User: The target is a carboxypeptidase regulatory-like domain-containing protein from Comamonadaceae. Where does this nanobody sit on it?

Target: MRKFLFALAAVPAMALAQAPTATSPAAYRCGGVGQDEQQAMKAQAASHDAMLTFAVDNGAYLADVEVQIRDARGATVLQARCGGPLMLVDLPQAGHYLITATAKGQTLRRSAQIGGGGKPERLAFIWPVG

Starting nanobody: QVQLVESGGGLVQAGGSLRLSCAASGSPISIYSVGWYRQAPGKQRDFLAVIRSNGRTKYADSVKGRFTISRDNAKNTAYLQMNSLKVEDTAVYYCAAEDLLGGGEQYWGQGTQVTVSS

A model of the two together, with the target as the first chain:
């Protein structure tokens, strides 16, 4: 593990691809730790493929969620720990994706169809409070 | 970091066309998602279109079919072709660049005025 590994998590997956057309890794931004940032990120969602929201079922936002996104082939296009309750995501291609989010010892799953319309996918992952 | 300058705005009759340019300096435009936005007086800034570093594009429903975003990496410039303009398109138009892989910093141009007369 390199100590400055932002490129590592994205770059090795893309560096291993030898297909004739290289795809960019999935891009993301985590945040939403305060009300101003939450409002700004929600307003920005329109230019992105998806916005993920992490919360417990009492309504409180949840941070430190481990997120994995796999494409229809089962290949991982994103793996990241999100330090805030909101995640904006741009995926490398249109298609069907499986998103898993792990927090509080539980893994939740949602699927998304990207590129079928102009609106972002908005997905909530809600864990039980206890 | 990147600096962005919009140009190509002006006065145009309804039904007409304009092409806006977003010239980048200080960094290659190719590494960013470049978007166009507009703001009319008293309104919030609206998303119009984005071209991502991989070439994928996305449009707001209000402009789909009339506006086309593009990029020329050799000229370090992004464009917004606006056709079939309406009086409602009157606004200040902004370009913005975002590097999500580099922490999500956004960089904005100063804006260019587009006025569509009836």
């Amino acid at each position: 593990m390199r100590k400055f590994l932002f490129a590592l998590a994205a770059v090795p997956a893309m560096a291993l691809a030898q297909a004739p057309t290289a795809t960019s890794p999935a891009a993301y931004r985590c945040g939403g730790v305060g009300q101003d940032e939450q409002q700004a990120m929600k307003a920005q969602a329109a230019s992105h493929d998806a916005m993920l929201t992490f919360a417990v079922d009492n309504g409180a936002y949840l941070a430190d969620v481990e997120v994995q996104i796999r494409d229809a082939r089962g290949a991982t296009v994103l793996q990241a720990r999100c330090g805030g309750p909101l995640m904006l995501v741009d995926l490398p291609q249109a298609g069907h994706y499986l998103i898993t989010a792990t927090a509080k010892g539980q893994t939740l799953r949602r699927s998304a169809q990207i590129g079928g319309g102009g609106k972002p996918e908005r997905l909530a992952f809600i864990w039980p409070v206890g | 970091q990147v600096q962005l300058v919009e140009s190509g705005g002006g006065l145009v009759q309804a039904g007409g066309s304009l092409r806006l340019s977003c010239a980048a300096s200080g960094s290659p435009i190719s590494i960013y998602s470049v978007g166009w936005y507009r703001q009319a007086p008293g309104k919030q800034r609206d998303f119009l279109a984005v071209i991502r570093s991989n070439g994928r594009t996305k449009y707001a429903d209000s402009v789909k079919g009339r506006f086309t975003i593009s990029r020329d990496n050799a000229k370090n410039t992004a464009y917004l072709q606006m056709n079939s303009l309406k009086v409602e398109d009157t606004a200040v138009y902004y370009c913005a660049a975002e590097d999500l892989l580099g922490g999500g910093e956004q960089y904005w141009g100063q804006g260019t005025q587009v006025t569509v007369s009836s």

Reply: The site spans target strands carrying Ala27 to Arg29, Asp49 and Leu88 to Asp90, helical residues Gln44, Ala46 and Ser47, and neighbouring loops. Numbering is sequential along each chain, not an antibody scheme. Structures are computed, and every effect reflects a model's rating of the interface rather than a measurement.

User: The first trial changes the nanobody's arginine 52 to glycine. What happens?

Reply: Arg52, in CDR2, forms salt bridges with target Asp49 and Asp90 and hydrogen-bonds to the Ser47 backbone. The replacement is predicted to be very harmful. No reliable binding position emerges, probably because those aspartates lose a positive partner.

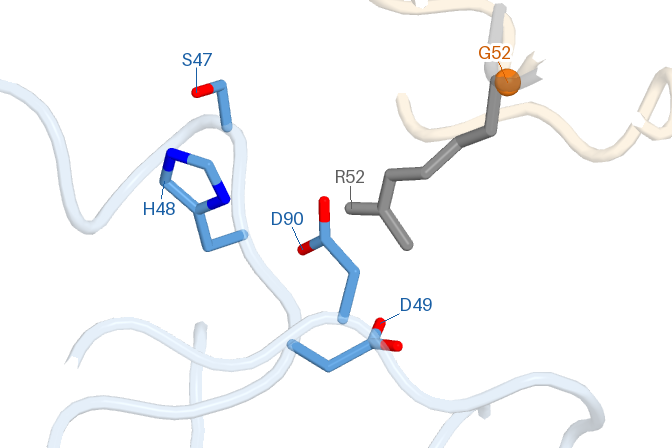
Arginine 52 to glycine, overlaid on the earlier pose, with the old side chain gray, the new residue orange and target Ser47, Asp49 and Asp90 blue. Throughout, dashed lines are the polar contacts of just the one model drawn; a bond that most other predictions lack is treated as absent in the text.

User: What about valine 50 to glutamine, lysine 58 to threonine and leucine 100 to tyrosine?

Reply: In CDR2, Val50 grazes target Ser47, and Lys58 hydrogen-bonds to the target backbone at Ala46 and His48. Leu100, in CDR3, nestles against target Ala27, Tyr28, Arg29, His48 and Asp90. The combination is expected to hurt badly. The nanobody's placement becomes uncertain, and no single replacement can be blamed.

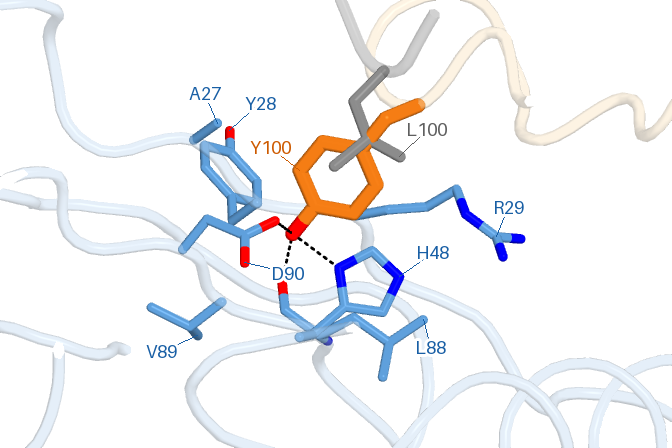
Leucine 100 to tyrosine, beside target Ala27, Tyr28, His48 and Asp90.

User: And arginine 52 to lysine, tyrosine 59 to asparagine and leucine 100 to aspartate?

Reply: Arg52 and Leu100 both meet target Asp90, while CDR2's Tyr59 brushes target Gly118. This is predicted to be deleterious. Lys52 still pairs with target Asp90 but not Asp49, and Asp100 only skims target Ala27. Either loss could contribute.

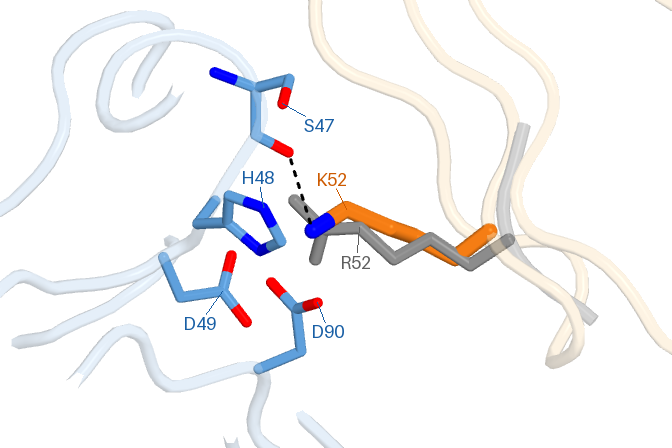
Arginine 52 to lysine, with target Ser47, Asp49 and Asp90.

User: Valine 50 to tyrosine with leucine 100 to methionine?

Reply: Val50 lies at the edge of target Ser47, and Leu100 covers the patch around target Tyr28. The pair is predicted to be strongly harmful. No dependable arrangement results, perhaps because the longer side chains fit poorly.

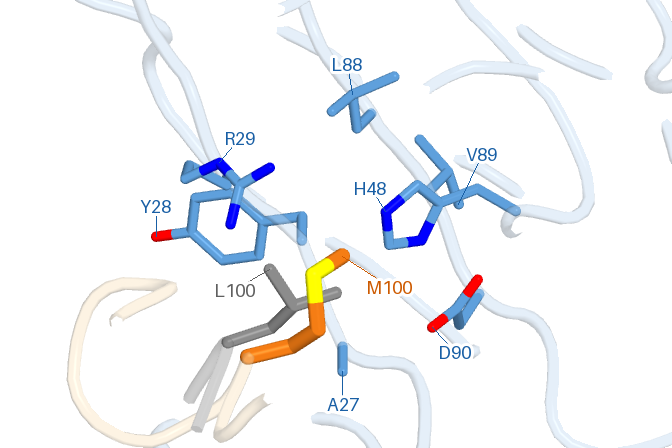
Leucine 100 to methionine, near target Tyr28, His48 and Asp90.

User: How does serine 33 to threonine fare?

Reply: Ser33, in CDR1, lightly touches target Asp90. The replacement is expected to hurt. Thr33 makes no lasting target contact, and its extra methyl may crowd its neighbours.

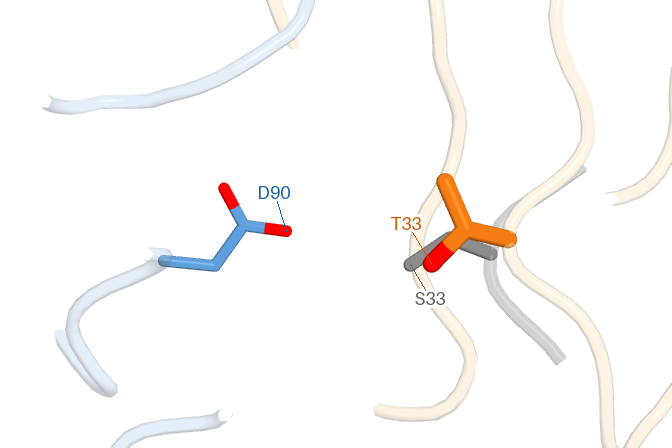
Serine 33 to threonine, with target Asp90.

User: What of asparagine 54 to tyrosine, leucine 100 to threonine and leucine 101 to arginine?

Reply: CDR2's Asn54 hydrogen-bonds to the backbone of target Pro92, and both CDR3 leucines rest on target Ala27. The trial is predicted to be neutral, so the start remains the best design so far. Tyr54 lies against target Ser24 and Pro92 and bonds to the Leu91 backbone, while nanobody Asp61 gains a bond to target Gly118. Thr100 and Arg101 make little or no contact, so gains may offset losses.

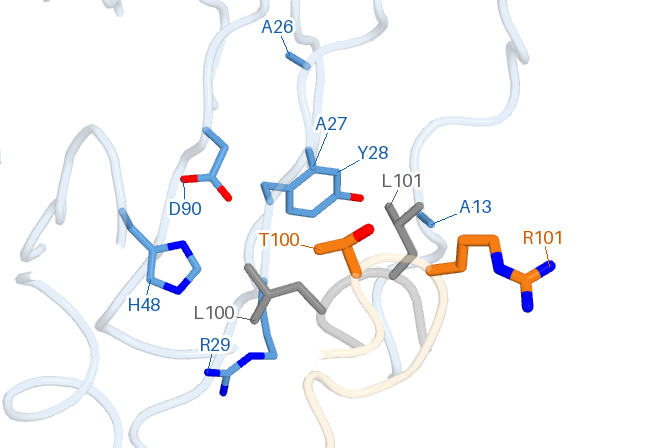
Leucine 100 to threonine and leucine 101 to arginine, near target Ala27, Tyr28 and Arg29.

User: And leucine 101 to arginine alone?

Reply: Leu101 leans on target Ala27. This replacement is predicted to be beneficial and is carried forward. Arg101 keeps that contact, and the nanobody's Gly103 backbone gains a hydrogen bond to target Arg29, suggesting that the loop settles more favorably.

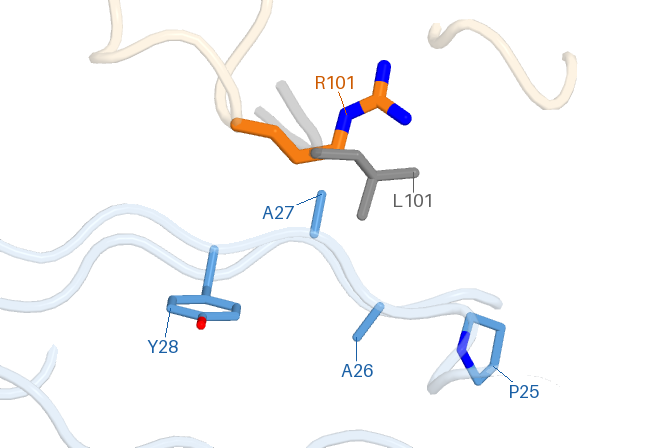
Leucine 101 to arginine, beside target Pro25, Ala26, Ala27 and Tyr28.

User: From there, arginine 56 to lysine with leucine 100 to lysine?

Reply: CDR2's Arg56 pairs with target Asp49, touches Gln93 and bonds to the Leu91 and Gly115 backbones. Leu100's patch now includes target Leu88. The pair is predicted to be harmful. Lys56 loses target Gln93 and Gly115, and Lys100 trades broad packing for a salt bridge to target Asp90, which apparently cannot cover the losses.

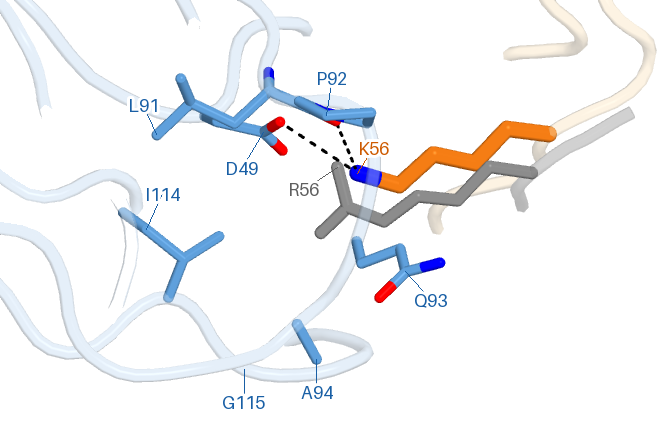
Arginine 56 to lysine, with target Asp49, Leu91, Gln93 and Gly115.

User: Valine 50 to leucine, leucine 100 to isoleucine and glycine 104 to arginine?

Reply: Val50 skims target Ser47, Leu100 fills its patch, and CDR3's Gly104 grazes target Arg29 and Gln44. These replacements are expected to hurt greatly. The nanobody cannot be placed with confidence, so contacts offer no explanation.

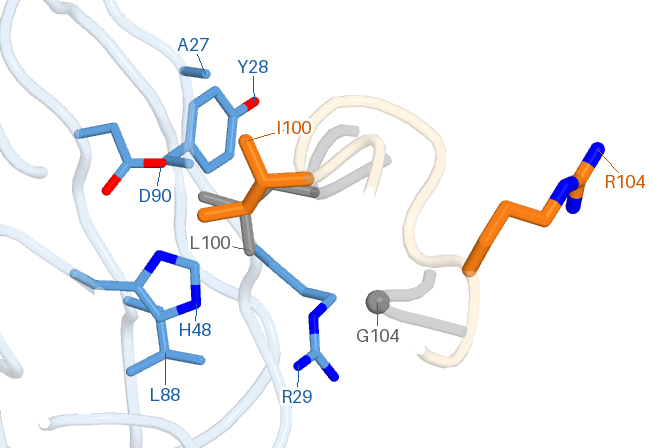
Leucine 100 to isoleucine and glycine 104 to arginine, with target Tyr28, Arg29 and His48.

User: What about glutamate 98 to phenylalanine and arginine 101 to aspartate?

Reply: Glu98, in CDR3, hydrogen-bonds to target His48, and Arg101 rests on target Ala27. This is predicted to be severely deleterious. Phe98 meets target His48 without that bond, Asp101 contacts target Lys3 instead, and Gly103's bond to target Arg29 disappears. The loop may have shifted.

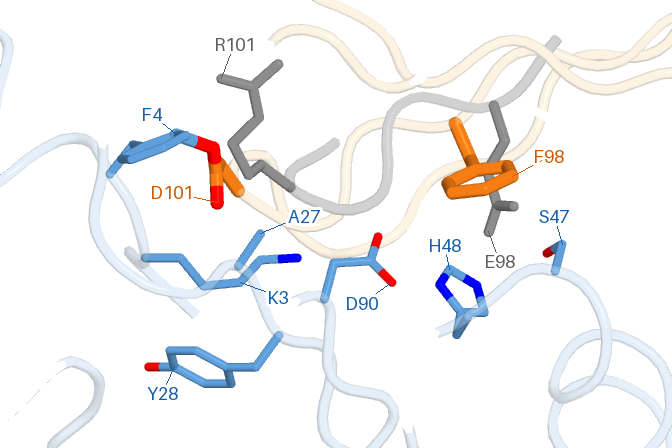
Glutamate 98 to phenylalanine and arginine 101 to aspartate, with target Lys3, Ala27 and His48.

User: Lysine 58 to arginine?

Reply: Lys58 bonds to the target backbone at Ala46 and His48. Arginine is expected to hurt. It keeps those bonds, adds one to target Gly118 and presses against His48 and Pro120, so the contacts do not explain the result.

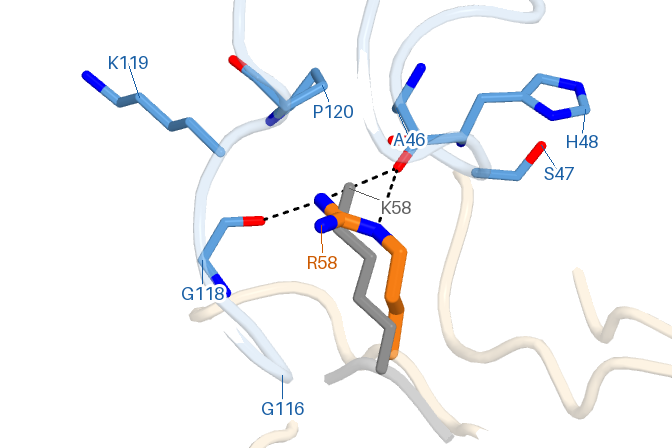
Lysine 58 to arginine, among target Ala46, His48, Gly118 and Pro120.

User: Asparagine 54 to threonine with glutamine 106 to arginine?

Reply: Asn54 now only brushes target Pro92, and CDR3's Gln106 lies against target Gln44. The pair is predicted to be helpful, and both join the best design so far. Thr54 has no persistent contact, Arg106 adds a hydrogen bond to target Ser47, and Lys58 gains one to target Gly118. These may contribute, but neither replacement is tested alone.

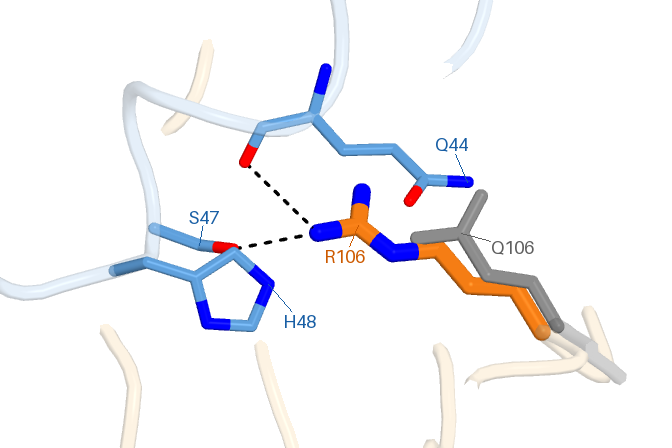
Glutamine 106 to arginine, beside target Gln44, Ser47 and His48.

User: Then arginine 106 to leucine?

Reply: Arg106 touches target Gln44 and bonds to Ser47. Leucine is predicted to be harmless, though arginine stays. Leu106 retains only the packing, so that hydrogen bond seems dispensable.

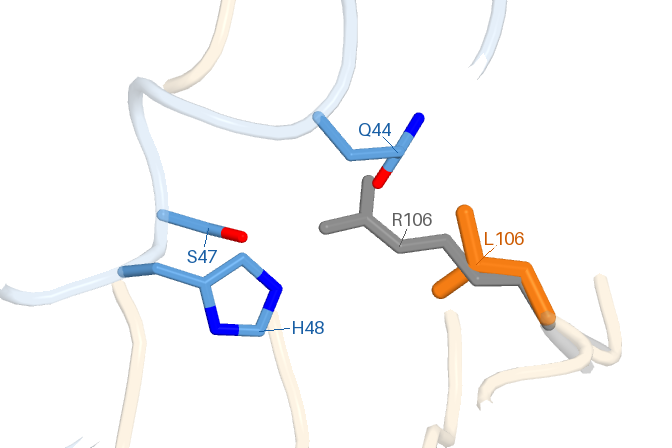
Arginine 106 to leucine, beside target Gln44, Ser47 and His48.

User: Glutamate 98 to aspartate, aspartate 99 to asparagine and glycine 102 to leucine?

Reply: Glu98 bonds to target His48, while the other two CDR3 residues lack stable contacts. The set is expected to help, and all three are kept. The new residues hardly engage the target, but Val50 now presses on target Ser47, Leu100 reaches target Val89, and Gly104's backbone bonds to target Gln44. The benefit may come indirectly, through loop shape.

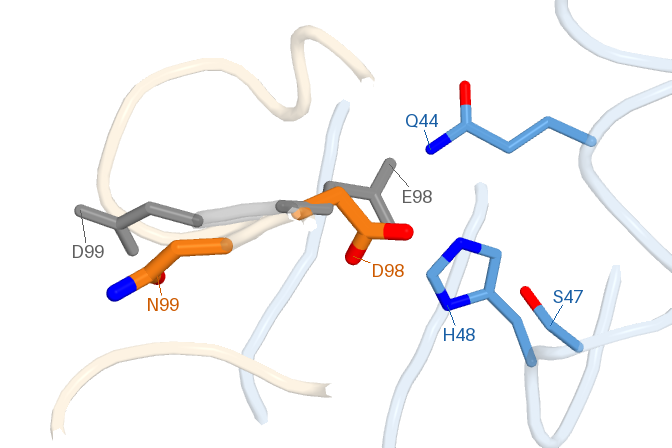
Glutamate 98 to aspartate and aspartate 99 to asparagine, with target Gln44, Ser47 and His48.

User: Lysine 58 to arginine, aspartate 98 to glutamate and arginine 101 to glycine?

Reply: Lys58 contacts target His48 and Gly116, and Asp98 skims target Gln44, Ser47 and His48. Arg101 rests on target Ala27 and bonds to the Pro25 backbone. The trial is predicted to be very harmful. Arg58 and Glu98 add hydrogen bonds, but Gly101 scarcely reaches target Ala27, Val50's packing fades, and Tyr59 loses a backbone bond to target Gly116. Those losses may outweigh the gains.

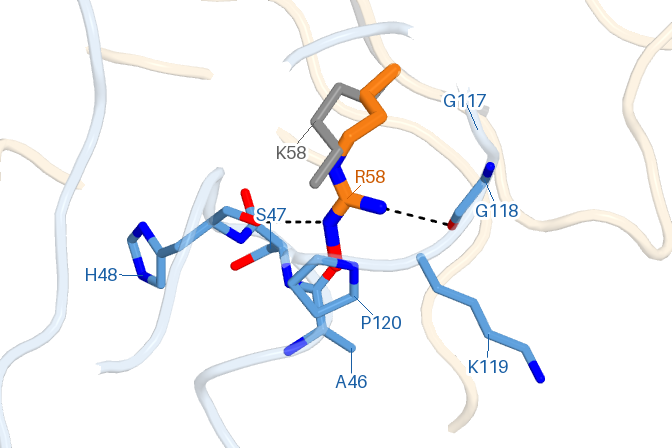
Lysine 58 to arginine, with target Ala46, Ser47, His48 and Gly118.

User: Serine 33 to glycine?

Reply: Ser33 still grazes target Asp90. The replacement is predicted to be neutral and is not kept. Gly33 has no regular contact, Asp98 gains a bond to target Gln44, and Tyr59 loses its bond to target Gly116. Given threonine's result, smallness may matter more here than the hydroxyl.

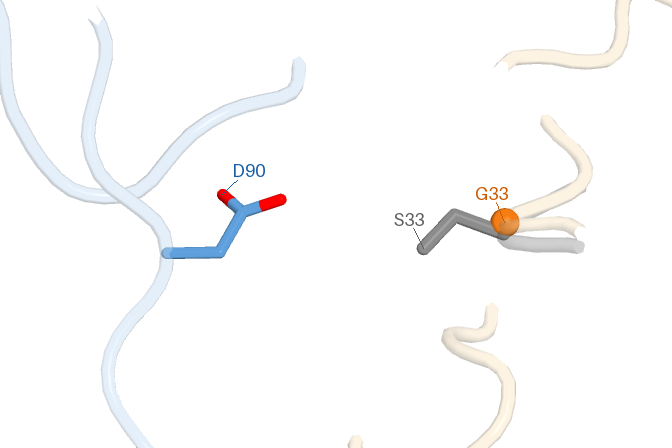
Serine 33 to glycine, with target Asp90.

User: Which design is best overall?

Reply: It combines asparagine 54 to threonine, glutamate 98 to aspartate, aspartate 99 to asparagine, leucine 101 to arginine, glycine 102 to leucine and glutamine 106 to arginine. It is predicted to be far better than the start, with a confidently modelled interface.

Final nanobody: QVQLVESGGGLVQAGGSLRLSCAASGSPISIYSVGWYRQAPGKQRDFLAVIRSTGRTKYADSVKGRFTISRDNAKNTAYLQMNSLKVEDTAVYYCAADNLRLGGERYWGQGTQVTVSS

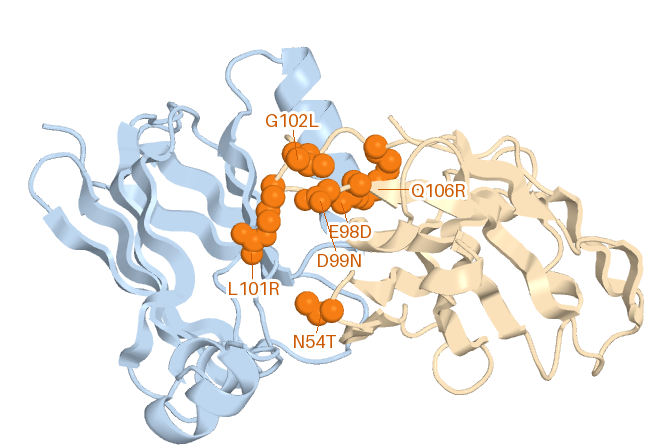
The whole final complex, with the target pale blue, the nanobody pale orange and side chains that differ from the start as orange spheres.

User: What does this target want from a binder?

Reply: The predictions favor positive CDR2 side chains: Arg52 between target Asp49 and Asp90, Arg56 beside target Asp49, and Lys58 on the target's His48 backbone. Framework Tyr37 and Phe47 support these by meeting target Ser47. In CDR3, they favor arginine at 101, a side chain at 106 that packs against target Gln44, and hydrophobic Leu100 on the target's strands, although Leu100 is never replaced alone.

They disfavor removing the nanobody's Arg52, or placing threonine at 33 or arginine at 58. Less certainly, since the evidence comes from combined replacements, they argue against larger residues at 50, a charge at 100, and aspartate or glycine at 101.